The target was a DUF982 domain-containing protein from the Rhizobium/Agrobacterium group: MATGDWEKPVIIALPGFAHREVAGPFEALALLNEGWPTMAGAPFIKAKVACRAALEDRITPEQARRDFERAAREASRFQR

The starting binder was a 126-residue nanobody: QVQLQESGGGLVQAGGSLRLSCAASERIFSRYSMGWFRQGPGKEREFAAAITPVLQITYYADSVKGRFTISRDNDKNTVYLQMNSLKPDDTAVYYCAARSPLRYTPDFRPENFDYWGQGTQVTVSS

In silico complex, binder last:
Amino acid sequence: MATGDWEKPVIIALPGFAHREVAGPFEALALLNEGWPTMAGAPFIKAKVACRAALEDRITPEQARRDFERAAREASRFQR
Amino acid sequence: QVQLQESGGGLVQAGGSLRLSCAASERIFSRYSMGWFRQGPGKEREFAAAITPVLQITYYADSVKGRFTISRDNDKNTVYLQMNSLKPDDTAVYYCAARSPLRYTPDFRPENFDYWGQGTQVTVSS
């Protein structure tokens, strides 16, 4: 298991993305940067902050996982 | 330890084409945005092109848009810059560079790139 990866990946199925397994905060942060469907919501911002903090060892990877899941759920409700 | 290695530079006539290559370690290639910067004589290093690691979204400087194409070969952990319709103004040292998601900004500033190759010279003669 790579440093900082989650025990269980987060599975996302968002508009514009194929189904993806996101293994941890590093991949999650890259994806949040690359064209996340909504860039203004509190869950999106919190997920970016949390994934960064986990990579900097300020919070646990699992705390970031929860925030990323919230961002993914919120994004799945947004249609463009 | 060498993390990024450019190749493919050389001398070419105006209107010609050249393909640059950048071999990267798997760890960098799979996780970092990869890009090309260039530095012409007496000029500051400037952004040319970039490609993102997960969705493979491409970005180009206006000065090269439509003439240059960045691409990836995942089997070889290599990024390419196909340069077509070359002009004398394209003469520069071309650098491969890599940016962590932790260093993300909407623009491509050299100071946000953690890894740099040694550079390869491209010279376009008239």
């Amino acid at each position: 298991m790579a440093t900082g990866d989650w025990e269980k990946p987060v599975i996302i199925a968002l508009p514009g993305f194929a189904h993806r397994e996101v293994a941890g905060p590093f991949e999650a942060l890259a994806l949040l940067n690359e064209g996340w469907p909504t860039m203004a919501g509190a869950p999106f911002i919190k997920a970016k902050v949390a994934c960064r903090a986990a990579l900097e060892d300020r919070i646990t990877p699992e705390q970031a996982r929860r925030d990323f899941e919230r961002a993914a759920r919120e994004a799945s409700r947004f249609q463009r | 330890q060498v993390q990024l290695q450019e190749s493919g530079g050389g001398l070419v006539q105006a209107g010609g084409s050249l393909r640059l290559s950048c071999a990267a370690s798997e760890r960098i290639f799979s996780r970092y945005s990869m890009g090309w910067f260039r530095q012409g004589p007496g000029k500051e290093r400037e952004f040319a092109a970039a490609i993102t690691p997960v969705l493979q979204i491409t970005y180009y400087a206006d000065s090269v848009k439509g003439r240059f194409t960045i691409s990836r070969d995942n089997d070889k952990n290599t990024v390419y810059l196909q340069m077509n319709s070359l002009k004398p103004d394209d003469t520069a040292v071309y650098y491969c560079a890599a940016r962590s998601p932790l260093r993300y900004t909407p623009d491509f500033r050299p100071e946000n790139f953690d890894y740099w190759g040694q550079g390869t010279q491209v010279t376009v003669s008239s």

The site was mostly helical. The binder's CDR1 rested on target F26, while CDR3 covered target F26, L29, A30 and N33 and reached target R52 and L55. CDR2 gathered around the target's loop residue E34, also touching target F17, R20 and L31.

Numbering is sequential along each chain, not an antibody scheme. All structures and outcomes were computed, with each swap judged from a predicted interface rather than an experiment.

## Variant 1: I57Y and P101N

Together, I57Y and P101N were predicted to be deleterious. In the starting binder, I57 lay against target E34, and P101 sat on target F26, L29 and A30. The variant could not be placed reliably. A polar asparagine may suit that hydrophobic patch poorly, but neither swap was tested alone.

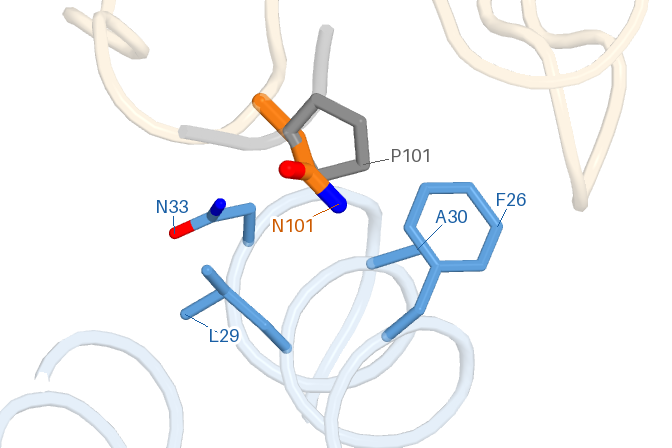
P101N is shown with the old side chain in gray, the new one in orange, and target F26, L29, A30 and N33 in blue. Only one of the repeated predictions is pictured each time, with dashes for its possible hydrogen bonds; some don't hold up in repeat predictions, and the text doesn't count them.

## Variant 2: R31K and L102K

R31K in CDR1 with L102K in CDR3 was expected to hurt. Binder K31 still touched target F26. L102 had contacted target L29, R52 and L55, with a backbone hydrogen bond to R52, whereas K102 kept only target L55. Lysine plausibly fitted badly among leucines and beside a positive arginine.

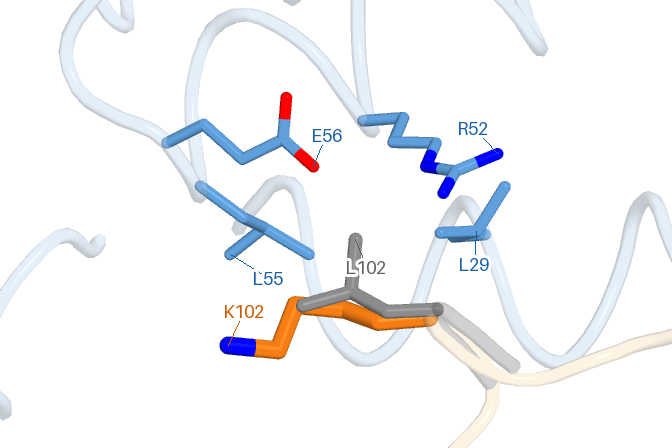
L102K is shown with target L29, R52, L55 and E56.

## Variant 3: L55R and Q56H

The CDR2 swaps L55R and Q56H were predicted to stabilize the complex, making this the best design so far. Binder R55 gave up leucine's contact with target L31, kept those with target F17 and E34, and added a hydrogen bond to the E34 backbone. Arginine can pack with its stem while donating hydrogen bonds, which may explain the gain. Binder position 56 only grazed E34 either way, though its contribution was not isolated.

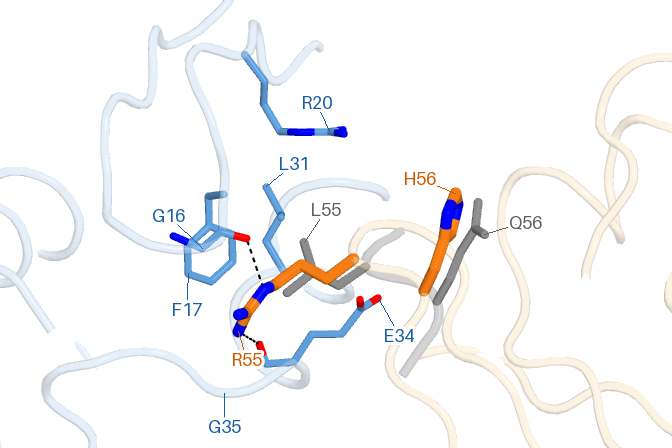
L55R and Q56H are shown with target G16, F17, R20, L31, E34 and G35.

## Variant 4: L102V and Y104F

Combining L102V and Y104F was predicted to be strongly deleterious. Binder F104 met target N33 as tyrosine had, but V102 lost target L29 and R52, including the backbone hydrogen bond. The shorter, beta-branched valine was the likelier cause, apparently lacking the necessary reach.

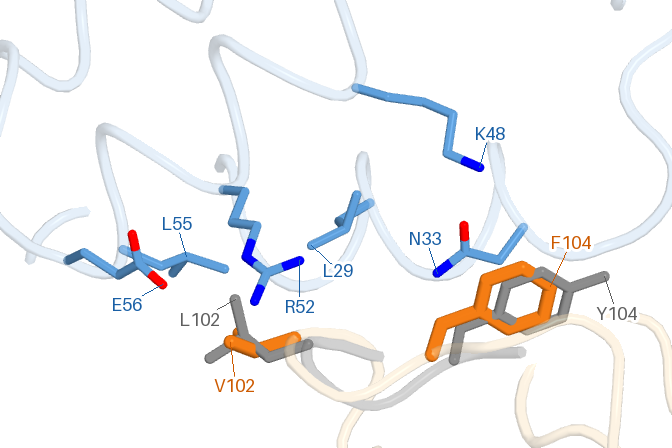
L102V and Y104F are shown with target L29, N33, R52 and L55.

## Variant 5: P101I and L102A

P101I with L102A was expected to hurt badly. Binder I101 preserved proline's contacts, while A102 retained only its backbone hydrogen bond to target R52. CDR2 also shifted, gaining contacts with target A30 and L31 but losing some with R20 and E34. The missing leucine bulk probably mattered, although isoleucine could have contributed.

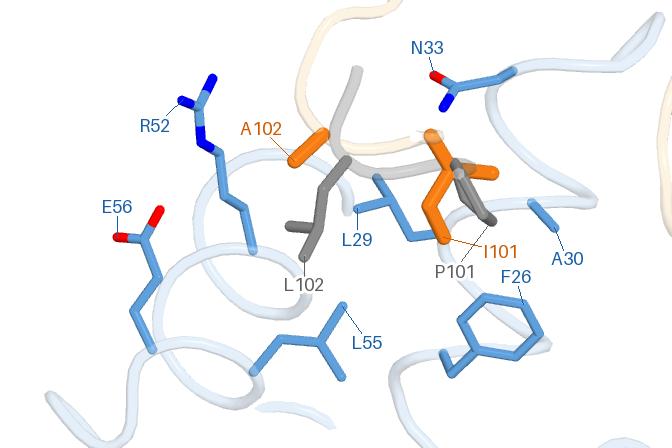
P101I and L102A are shown with target F26, L29, A30, R52 and L55.

## Variant 6: T52I and S100R

A large destabilization was predicted for T52I plus S100R. Binder T52 had hydrogen-bonded to target E34, and S100 in CDR3 had just brushed target F26. Isoleucine lacks threonine's hydroxyl and arginine needs far more room than serine, but no dependable binding geometry emerged to test either explanation.

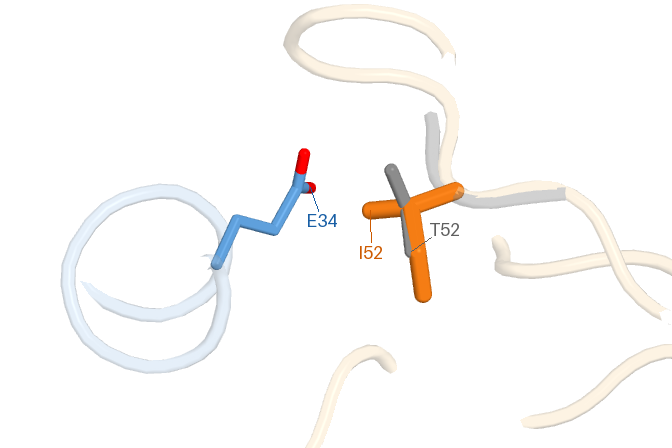
T52I is shown beside target E34, with the variant laid onto the earlier design's pose.

## Variant 7: T52K and L102F

Pairing T52K with L102F was predicted to be highly deleterious. The binder's placement was again uncertain, so new contacts could not be read. Lysine might seem a natural partner for target E34, yet both replacements of binder T52 appeared in much poorer designs. That suggested a need for a small hydrogen-bonding residue, though each came with a second swap.

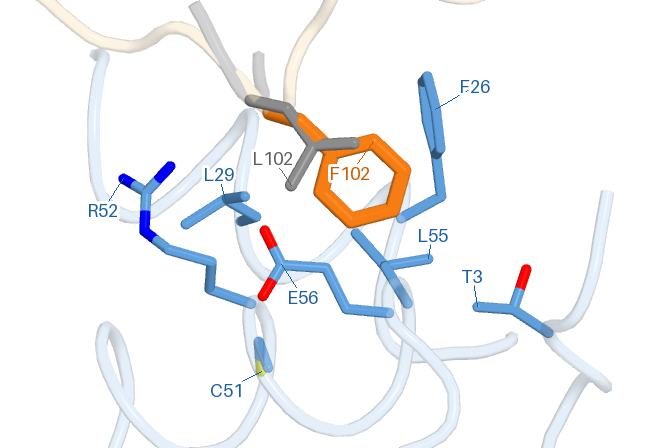
L102F is shown near target F26, L29, R52 and L55, with the variant superposed on the earlier design's pose.

## Variant 8: Y32F and S100G

Y32F in CDR1 and S100G in CDR3 were together expected to hurt. Binder F32 stayed against target F26, while G100 lost serine's faint contact with it. Those small differences explained little, although glycine may have loosened the loop.

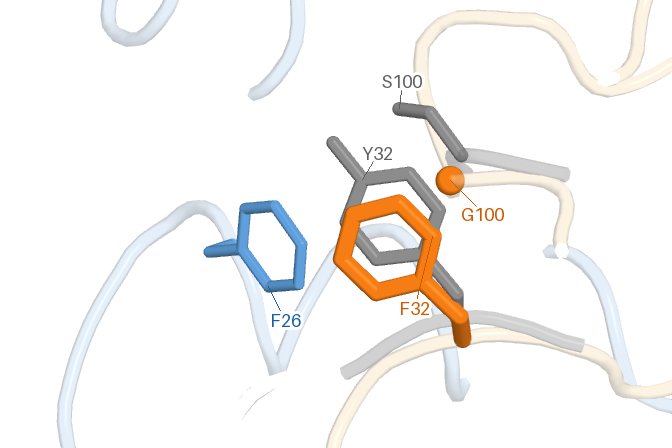
Y32F and S100G are shown with target F26.

## Variant 9: L102F

On its own, L102F was predicted to destabilize the complex. Binder F102 kept the backbone hydrogen bond and the packing against target R52 and L55, but traded target L29 for E56. In this background, the larger ring seemed to sit less well on the hydrophobic patch.

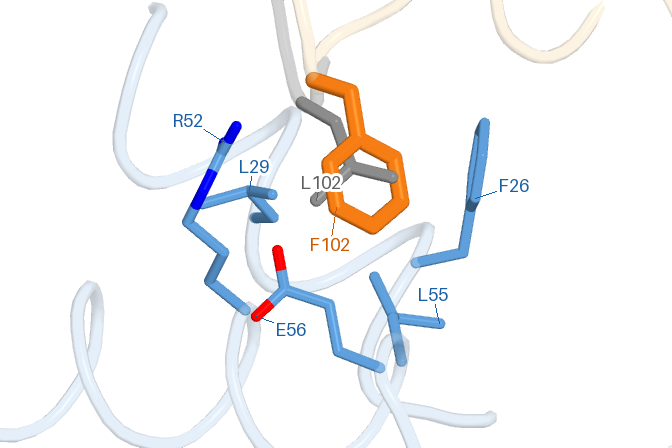
L102F is shown with target F26, L29, R52, L55 and E56.

## Variant 10: R27Y and Y104N

The prediction for R27Y with Y104N was deleterious. In CDR1, Y27 skimmed target F26 where arginine had made no lasting contact, and binder R31 gained a salt bridge to target E27. Binder N104 still touched target N33. The contacts did not account for the decline, though losing the aromatic ring at 104 was one possible cause.

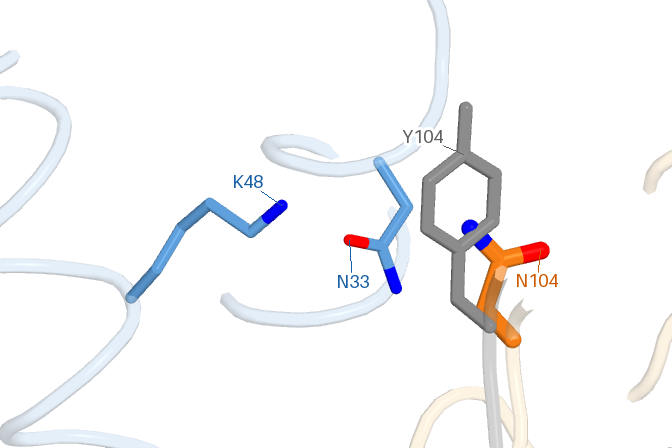
Y104N is shown with target N33 and K48.

## Variant 11: P53V and P101V

P53V in CDR2 and P101V in CDR3 were predicted to be beneficial, and both were carried forward. Binder P53 had leaned on target E34, whereas V53 reached target F26 and made a backbone hydrogen bond to E34. Unlike proline, valine has a backbone NH to donate, which may have helped beside this glutamate.

Binder V101 kept proline's contacts with target F26, L29 and A30 and its backbone hydrogen bond to N33. The gain came even though binder V54 stopped packing against target E34 and binder L102 left target L29.

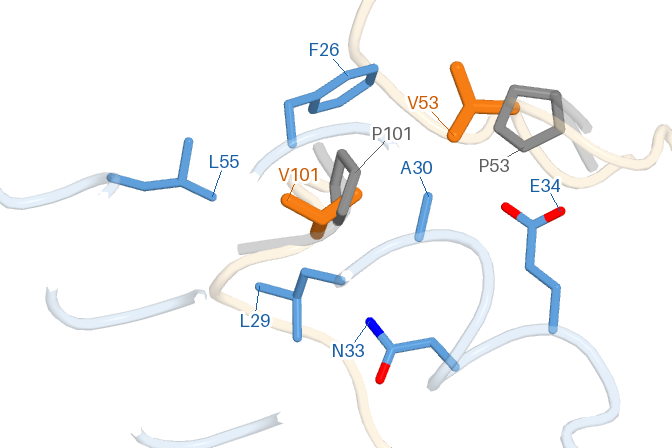
P53V and P101V are shown with target F26, L29, A30, N33 and E34.

## Variant 12: I57L

The single CDR2 swap I57L was expected to help, and it joined the best design so far. Both side chains lay against target E34, so the contacts offered no clear reason. Leucine branches farther from the backbone and may simply have fitted more comfortably.

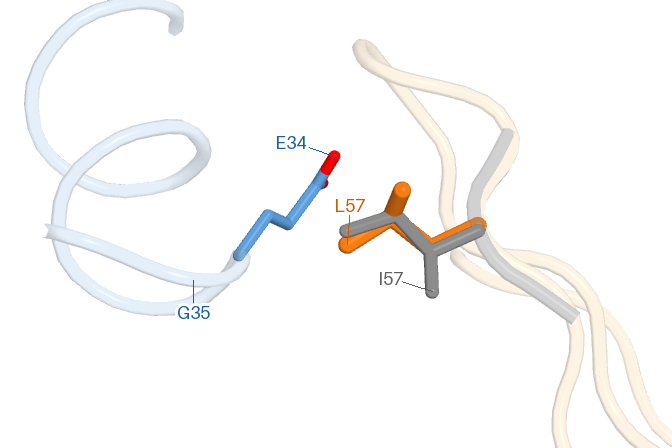
I57L is shown with target E34 and G35.

## Variant 13: L102F in the updated design

This time L102F was predicted to be neutral, and leucine stayed. Binder L102 now touched target R52, L55 and E56, and phenylalanine exchanged E56 for target L29, the reverse of variant 9. The intervening swaps had apparently changed how the loop sat, so the earlier result did not transfer.

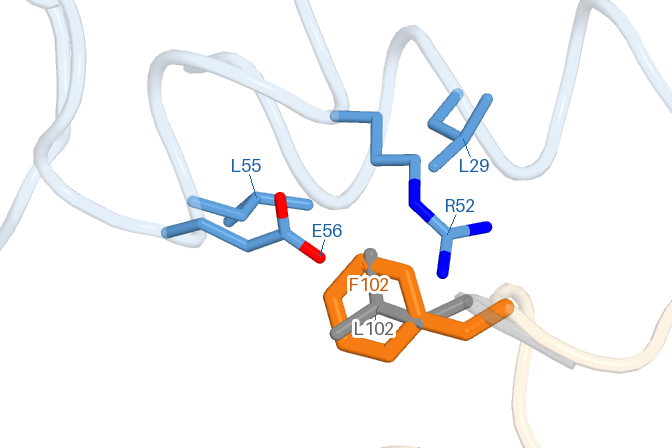
L102F is shown among target L29, R52, L55 and E56.

## Variant 14: Y104F

Y104F alone was expected neither to help nor to hurt, and was not kept. Either ring rested on target N33, suggesting that the hydroxyl was dispensable. This also pointed toward L102V as the problem in variant 4, albeit in a different background.

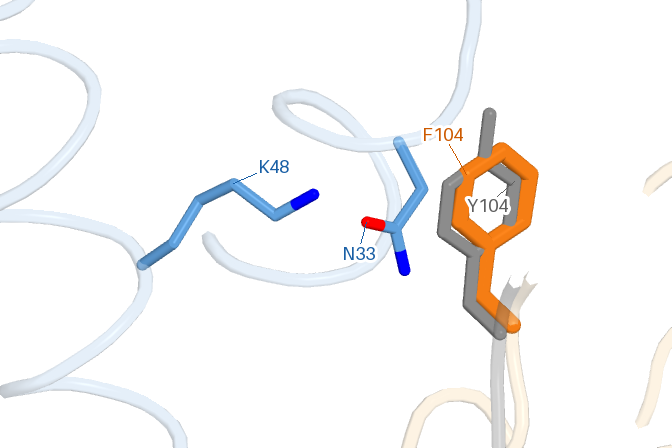
Y104F is shown with target N33 and K48.

## Variant 15: R55L and V101F

R55L combined with V101F was predicted to destabilize the complex severely. Binder R55 had been hydrogen-bonding to the backbones of target G16 and E34, and V101 had covered target F26, L29 and A30. The variant gave no trustworthy arrangement. Leucine's side chain cannot donate hydrogen bonds, but the starting design had accommodated it, so crowding by F101 may have added to the damage.

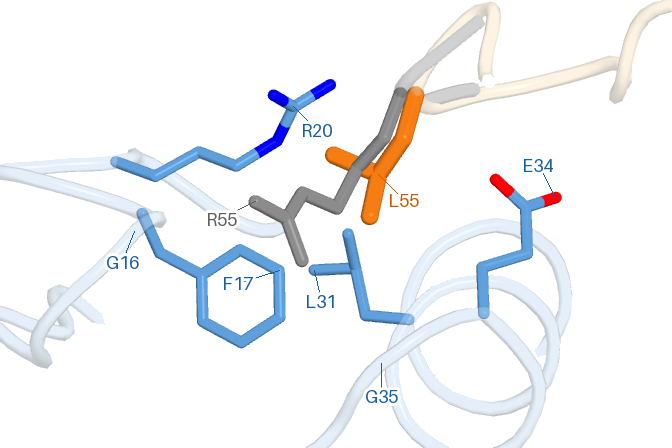
R55L is shown with target G16, F17, R20, L31 and E34.

## Variant 16: R99L

A neutral effect was predicted for R99L, and arginine was retained. Neither residue at this CDR3 position made a persistent contact with the target, which probably explained why removing a charge mattered so little.

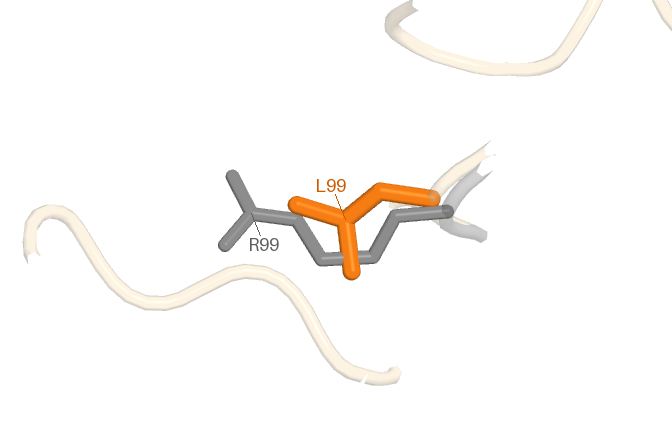
R99L is shown with no target residue close enough to be drawn.

## Variant 17: V101P

Restoring proline with V101P was expected to hurt. Binder P101 covered the same hydrophobic patch and recovered a backbone hydrogen bond to target N33, which valine had by then lost. Binder V54, R55 and L102 gained contacts with target R20, G16 and L29, respectively, but binder V53 came away from target F26.

More contacts therefore did not mean a better prediction. This swap isolated a preference for valine over proline at 101, perhaps because it let CDR2 and CDR3 share target F26.

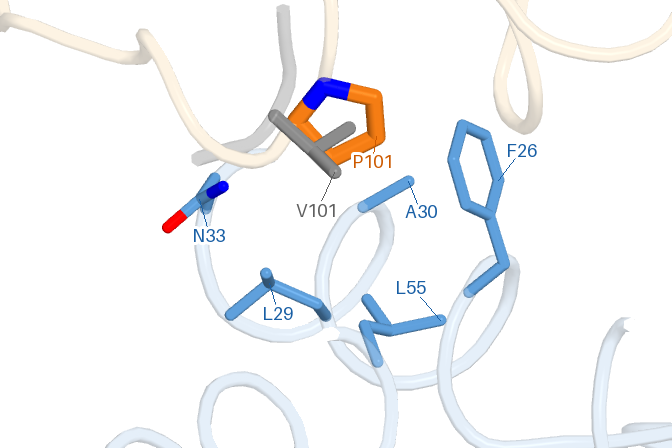
V101P is shown with target F26, L29, A30, N33 and L55.

## Variant 18: L102F and Y104F

L102F and Y104F together were predicted to be neutral, and neither was adopted. Binder F102 again exchanged target E56 for L29, while F104 remained on target N33. Each behaved as it had alone in this background, with no sign of cooperation.

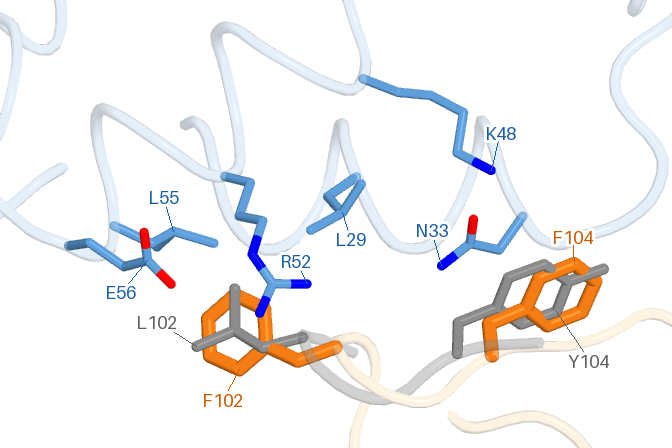
L102F and Y104F are shown with target L29, N33, K48, R52, L55 and E56.

## The resulting design

The best design overall carried P53V, L55R, Q56H, I57L and P101V: QVQLQESGGGLVQAGGSLRLSCAASERIFSRYSMGWFRQGPGKEREFAAAITVVRHLTYYADSVKGRFTISRDNDKNTVYLQMNSLKPDDTAVYYCAARSVLRYTPDFRPENFDYWGQGTQVTVSS

Its interface was modelled with confidence, and the five swaps together were predicted to be strongly beneficial relative to the start.

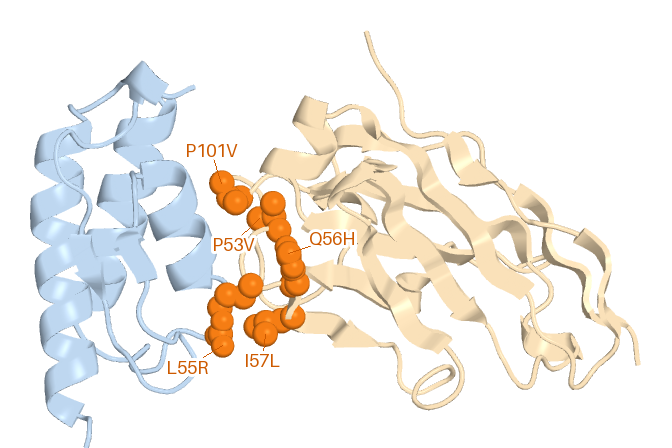
The whole final complex is shown with the target in pale blue, the binder in pale orange, and side chains that differ from the start as orange spheres.

## What this target wants

The predictions favored a CDR2 that surrounded target E34 with hydrogen bonds, from binder T52 and the backbone of positions 53 to 55. Valines at binder 53 and 54 covered target F26, A30 and L31, binder R55 reached the target backbone, and leucine was preferred to isoleucine at binder 57. The gains with V53, R55 and H56 all came from paired swaps, so their individual value remained uncertain.

In CDR3, the predictions favored moderately sized hydrophobic side chains: valine at 101 on target F26, L29 and A30, and leucine at 102 against target R52 and L55. Phenylalanine was tolerated at 102 only in the later background, while either tyrosine or phenylalanine served at 104 against target N33. Binder R31 supported the interface at target F26, and no variant with a CDR1 swap was expected to help.

Mostly on the evidence of paired swaps, the predictions argued against replacing binder T52, putting a short or charged residue at 102, placing asparagine or phenylalanine at 101, or removing the ring at 104. Proline at 101 was disfavored even as a single swap.